The target is an ATP-binding protein from Halorhodospira.

Target sequence: MNAGLLLELQIDSDLRQVVDACRAWQRLAGQLELGEEAAGEVELALCEAVNNAIIHAHGQRAGYTVRITVRRDDGWLIVRIHDEGKATGPDLPAVEAPGGTVDLDEGGRGLRIIQALMWRVRYLPHSGGNTLEMRYPLPGGTED

Starting nanobody, numbered sequentially along the chain: EVQLVESGGGLVQAGGSLRLSCVASGITFSPYKNAWYRQPPGNERDWVATIGGGGTMYADSVKGRFTVSRDNAKNTLYLQMNSLEPEDTATYYCWDSLKRIWGQGTLVTVSS

The two are predicted to dock like this:
């Protein structure tokens, strides 16, 4: 079993299936020590990320999938959205970001919303597509 | 239309305290991340503290001395700075992550 893995879901690249990702997250958030505000913020970021994969990475074309994973690691919730679109490459410009990290300099309104809600956002291109990775701090109720 | 306005800077002796404020107009801070940065004289801008829906984070150099907070009803971000040291001398900037805008800055000078 992959340590820290809380959710793994694959959906078709179809806007009508975004609700399935939202429902899976809602069930997981109910099992975690997240409050309603944190659960809603992560849901919004996840929804924007899945929409980006379907609309922009896949161009709304059929035959692609979107894979979603959620992990817990060292006081962080780590959410990854895998697309099968054209790899963006490592040359995207970067800007200063809160928490001592670097955000991407460009992106549509959805990526900007993701970066404003989540605490570290990385675009990880690879031969099969891209992974959008985002992190959210777990509530102080877990003590670490 | 969108503006961030910092206030509360000034001259303070080492060991003293200051509270900085940043009032936003044209945007709402919550639930998006907001941060304080500082630029020491002759140096680059450094991250100080961040507040968001998930909590707060601090640079190691200010942990335990500085507290970031937010009053959503007043749309105001705060930085409570205690046990100030001369190394804390800097212009302090408020930052909004959604609009990626800075305030004008407020100067804090900590004398020995």
């Amino acid at each position: 079993m992959n340590a820290g893995l809380l959710l793994e879901l694959q959906i078709d690249s179809d806007l009508r299936q975004v609700v399935d990702a939202c429902r899976a997250w809602q069930r997981l958030a109910g099992q975690l020590e997240l409050g309603e505000e944190a659960a809603g913020e992560v849901e919004l970021a996840l929804c924007e990320a899945v929409n980006n994969a379907i609309i922009h990475a896949h161009g709304q074309r059929a035959g692609y999938t979107v894979r979603i994973t959620v992990r817990r690691d060292d006081g962080w919730l780590i959410v990854r959205i895998h697309d099968e679109g054209k790899a963006t490459g490592p040359d995207l410009p970067a800007v200063e970001a809160p928490g001592g990290t670097v955000d991407l300099d460009e992106g549509g309104r959805g990526l900007r919303i993701i970066q404003a809600l989540m605490w570290r956002v990385r675009y990880l291109p690879h031969s099969g597509g891209n992974t959008l990775e985002m992190r959210y701090p777990l509530p102080g109720g877990t003590e670490d | 239309e969108v503006q961030l306005v910092e206030s509360g800077g000034g001259l303070v002796q080492a060991g003293g305290s200051l509270r900085l404020s940043c009032v936003a107009s044209g945007i709402t801070f919550s639930p998006y991340k907001n941060a304080w940065y500082r630029q020491p004289p002759g140096n680059e801008r450094d991250w100080v503290a961040t507040i968001g829906g998930g909590g707060t984070m601090y640079a190691d150099s200010v942990k335990g001395r500085f507290t970031v907070s937010r009053d959503n009803a007043k749309n105001t971000l705060y930085l409570q700075m205690n046990s100030l040291e001369p190394e804390d001398t800097a212009t302090y900037y408020c930052w909004d992550s959604l609009k990626r805008i800075w305030g004008q800055g407020t100067l804090v000078t900590v004398s020995s």

All structures and binding effects described here are computed, not measured.

Round 1 swaps the binder's T to W at position 50 and G to L at position 53. The variant is predicted to be strongly affinity-reducing. In the baseline, CDR2's T50 rests against target P98 and W119, while G53 only grazes target E41 and Y136. The variant has no reliable pose, so crowding by the larger side chains is only an inference.

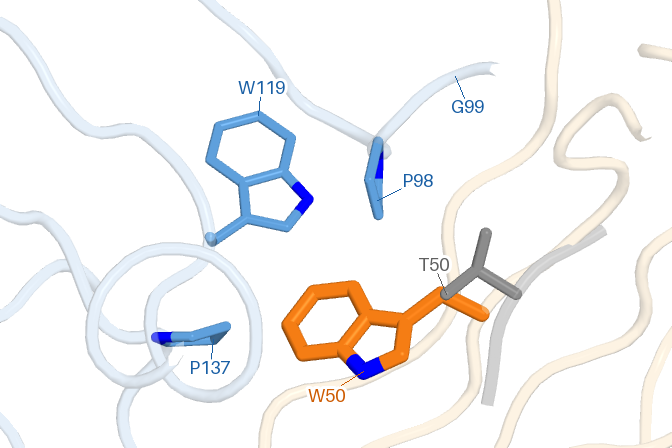
T to W at position 50 near target P98, G99 and W119, with the old side chain gray, the new one orange and target residues blue. Each close-up shows one of several predicted models, with close polar atoms joined by dashes; the discussion ignores those that don't recur across predictions.

Round 2 changes Y to W at position 32 and L to K at position 98. The computed verdict is destabilizing for binding. Binder Y32, in CDR1, and L98, in CDR3, cover a nonpolar helical patch formed by target I113, A116 and L117. The variant cannot be placed with confidence, but a bigger ring may fit poorly, and lysine brings positive charge toward target R112.

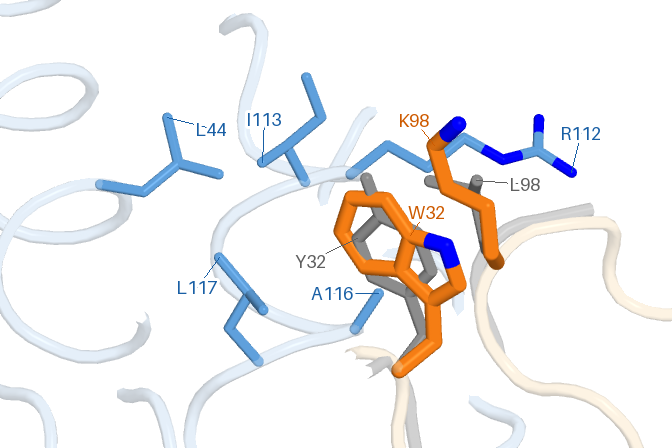
Y to W at position 32 and L to K at position 98, with target R112, I113, A116 and L117.

Round 3 tries Y to H at position 32 and K to R at position 99. This variant should bind much less tightly than the baseline, and its pose is unresolved. Binder K99 has no lasting target contact, whereas Y32 leans on target A116 and L117, which a smaller, more polar ring may cover less well.

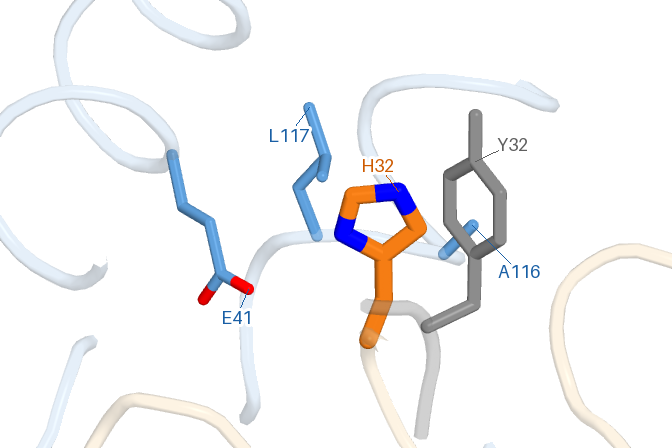
Y to H at position 32, with target E41, A116 and L117.

Round 4 pairs Y to N at position 32 with T to S at position 50. The prediction is a large drop in affinity. No dependable pose emerges, but both swaps remove nonpolar surface: the ring against target A116 and L117, and a methyl from the residue touching target P98 and W119.

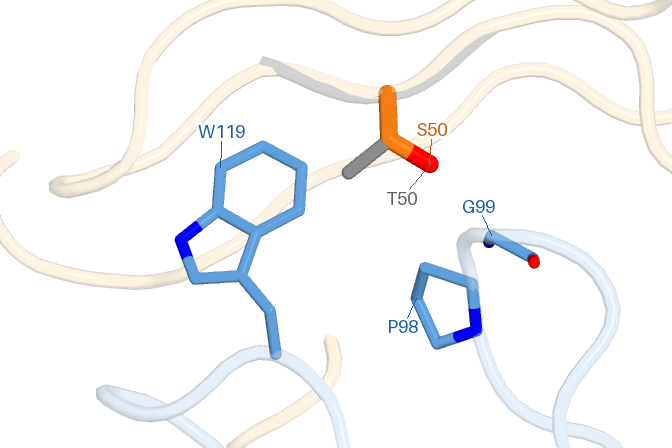
T to S at position 50, overlaid on the baseline pose, with target P98, G99 and W119.

With K to Y at position 33 and R to N at position 100, in round 5, the binder is expected to bind far less tightly. CDR1's K33 hydrogen-bonds to the backbone of target Q115 and M118 and lies against target W119. Tyrosine is unlikely to reproduce that geometry. Removing the positive charge of binder R100 from beside target R112 looks helpful on paper, but the pair yields no trustworthy pose.

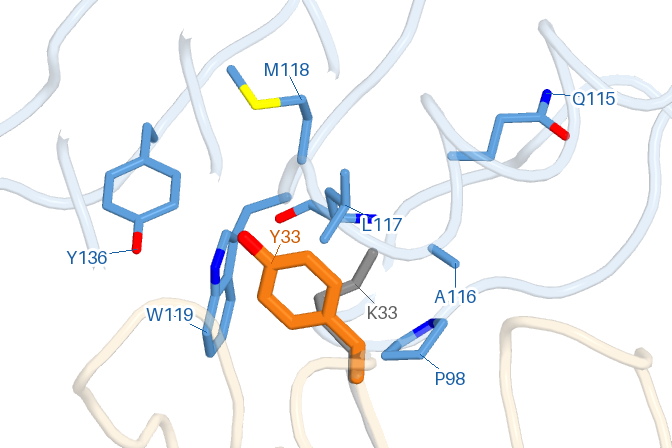
K to Y at position 33, overlaid on the baseline pose, with target Q115, A116, M118 and W119.

Round 6 makes two CDR3 swaps, S to T at position 97 and L to M at position 98. The change is modelled as affinity-reducing. T97 touches target A116 as serine does, and M98 keeps target I113 and A116 while reaching R112. Binder K33 and M57 also gain packing, on target A116 and G99 respectively. These added contacts do not explain the decline.

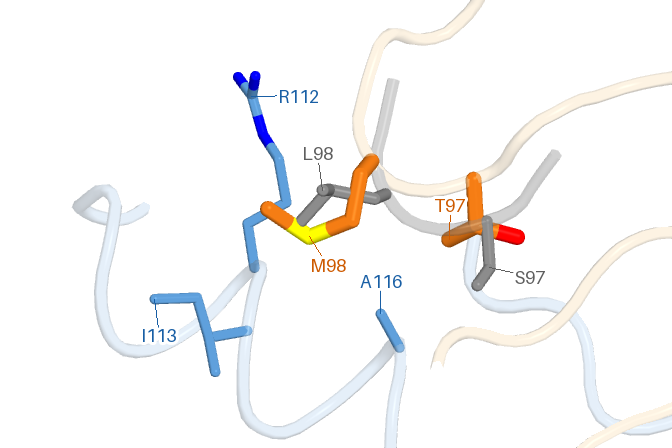
S to T at position 97 and L to M at position 98, with target R112, I113 and A116.

Round 7 swaps K to R at position 33 and R to V at position 100. The predicted verdict is strongly destabilizing, and the binding mode is uncertain. Arginine keeps the charge of binder K33, but its broad, flat tip may not suit the backbone of target Q115 and M118. Valine removes the like charge near target R112, and its own effect cannot be separated.

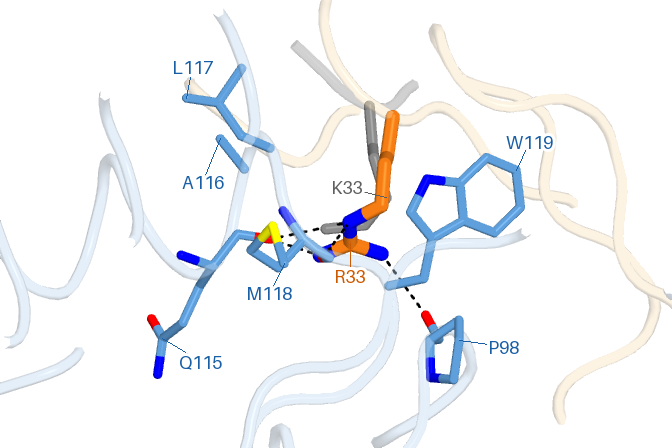
K to R at position 33, with target Q115, A116, M118 and W119.

Round 8 changes N to L at position 34, in CDR1, and Y to F at position 58, in CDR2. This variant should bind more tightly, and it becomes the baseline. Neither position holds a steady contact with the target, before or after. Elsewhere, binder Y32 gains target I113 and binder W95 gains target T101, while binder P31 loses target E41 and L117. The more hydrophobic side chains may act indirectly, by changing how the loops sit.

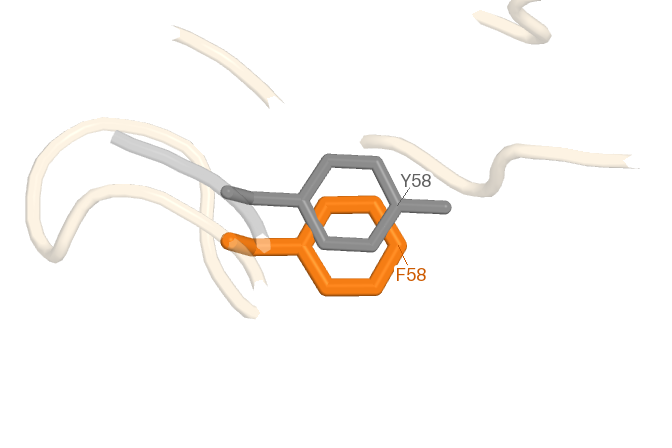
Y to F at position 58, with no target residue near enough to draw.

Round 9 tries G to D at position 53 and G to M at position 54. The pair is predicted to be strongly affinity-reducing and gives no credible pose. Aspartate puts negative charge near target E37 and E41, which could repel it. Binder G54 hydrogen-bonds through its backbone to target Y136, and a side chain may disturb that arrangement.

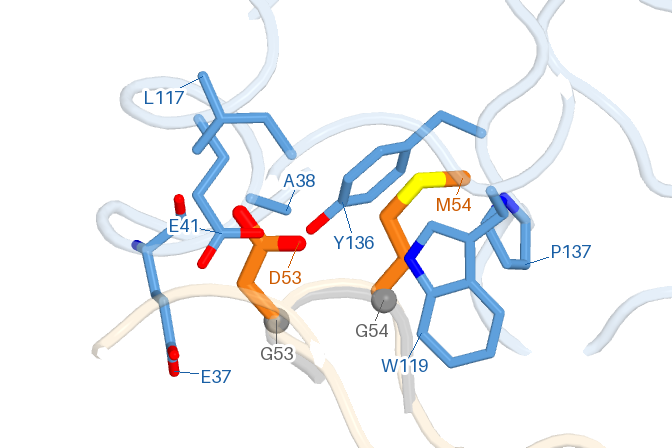
G to D at position 53 and G to M at position 54, overlaid on the baseline pose, with target E37, E41 and Y136.

With K to R at position 33 and G to A at position 54, in round 10, binding is expected to be much weaker. The complex is not reliably modelled. Both swaps alter hydrogen-bonding residues: binder K33 engages the backbone of target Q115, A116 and M118, and binder G54 engages target Y136. Either could be responsible.

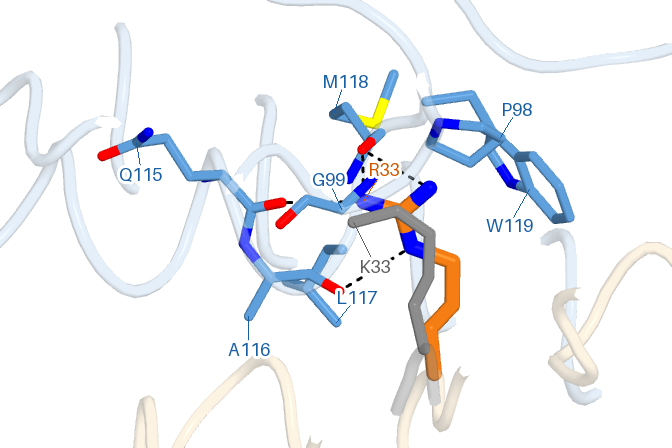
K to R at position 33, with target Q115, A116, M118 and W119.

Round 11 combines G to T at position 54 with L to Y at position 98. The computed effect is a large loss of affinity. T54 packs against target Y136 and hydrogen-bonds to it and to the backbone of target P137. Y98 touches target R112 and A116, but loses leucine's packing on I113 and its backbone hydrogen bond to R112. Binder Y32 also loses target I113, while binder P31 regains target E41. Uncovering the nonpolar patch, or giving up glycine's flexibility, may outweigh the gains.

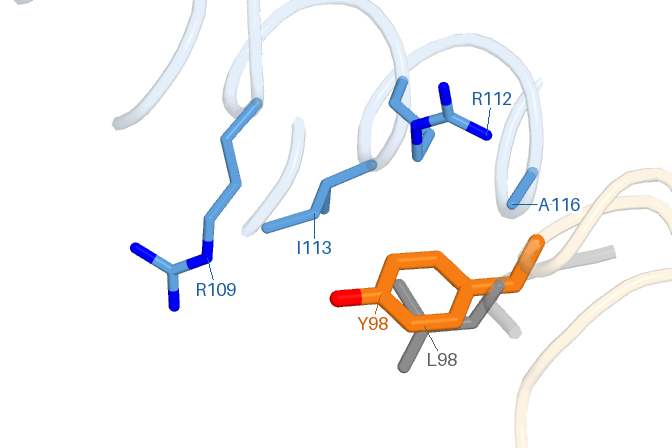
L to Y at position 98, with target R112, I113 and A116.

Round 12 swaps M to I at position 57 and L to I at position 98. The modelled verdict is strongly destabilizing for binding. CDR2's M57 nestles among target W76, P98, W119 and P137, where a flexible chain can adapt to the rings. Isoleucine branches near the backbone and may fit poorly there or against target I113 and A116, though no firm pose is available to check.

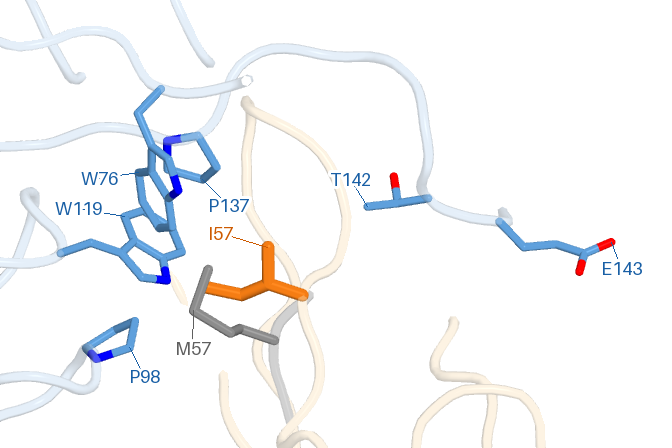
M to I at position 57, with target W76, P98, W119 and P137.

Round 13 pairs T to S at position 50 with L to I at position 98. The variant should bind far less tightly than the baseline, and its placement is unclear. Serine could keep the hydrogen bond from binder T50 to the backbone of target G99, but offers less surface to target P98 and W119. Isoleucine again reshapes the side chain facing target I113 and A116.

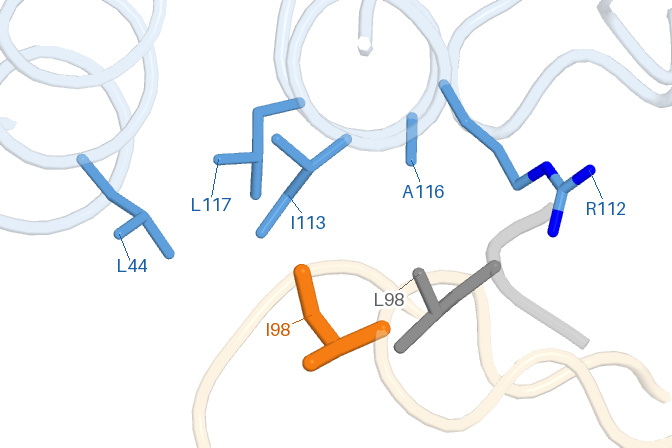
L to I at position 98, with target R112, I113, A116 and L117.

Round 14 changes G to N at position 53 and S to N at position 97. The pair is predicted to be affinity-enhancing and is carried into the baseline. Where glycine scarcely reaches the target, N53 packs against E37 and E41 and hydrogen-bonds to E41. Binder N97 keeps the packing on target A116 and adds hydrogen bonds to the backbone of target G99, G100 and A116. Binder W47 and T50 gain bonds to the backbone of target P98, and binder Y32 trades target I113 for E41. Neutral amides plausibly suit both sites because they donate hydrogen bonds without adding charge, though neither swap is tested alone.

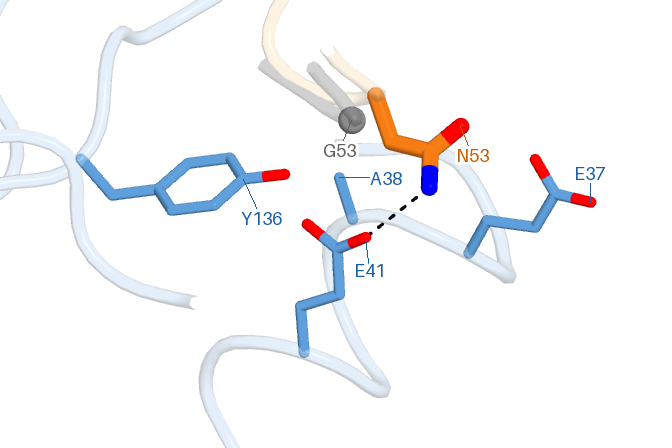
G to N at position 53, with target E37, E41 and Y136.

With K to R at position 33 and G to N at position 55, in round 15, the binder is expected to bind much less tightly. No convincing pose is found. Binder G55 only brushes target W119, while K33 bonds to the backbone of target Q115, A116 and M118. Arginine at 33 has now fared badly beside three different partners, suggesting that charge alone cannot replace lysine's shape.

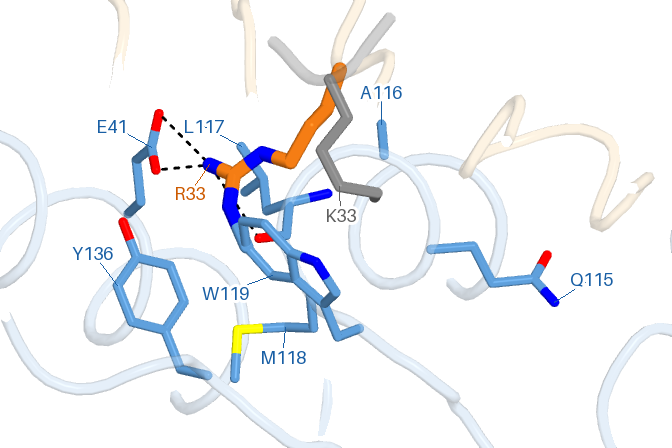
K to R at position 33, with target Q115, A116, M118 and W119.

The best design overall comes from round 14. It carries N to L at position 34, G to N at 53, Y to F at 58 and S to N at 97. It is predicted to bind far better than the start, with moderate confidence in its interface.

Final sequence: EVQLVESGGGLVQAGGSLRLSCVASGITFSPYKLAWYRQPPGNERDWVATIGNGGTMFADSVKGRFTVSRDNAKNTLYLQMNSLEPEDTATYYCWDNLKRIWGQGTLVTVSS

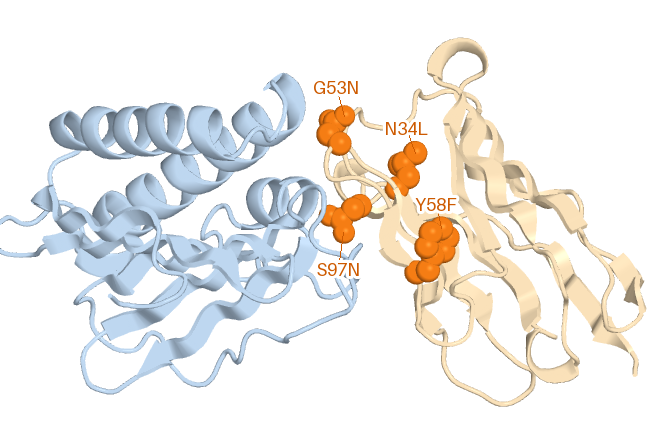
The whole final complex, with the target pale blue, the binder pale orange and side chains that differ from the start as orange spheres.

Because every round changes two residues, preferences at single positions are inferences. The predictions favor a binder that covers target I113, A116 and L117 with tyrosine at 32 and leucine at 98, and reaches the backbone of target Q115, A116 and M118 with lysine at 33. Around target P98 and W119, they favor threonine at 50 and flexible methionine at 57, with glycine at 54 beside target Y136. Neutral amides suit position 53, facing target E37 and E41, and position 97, facing exposed target backbone. Binder Y37, W47, W95, R100 and W102 help hold the target loop from A97 to D103, and the hydrophobic pair L34 and F58 appears to help indirectly.

The predictions argue against replacing binder K33 or L98, even conservatively, changing side-chain size at 32 or 50, and adding a side chain at 54. They also discourage leucine or aspartate at 53 and isoleucine at 57.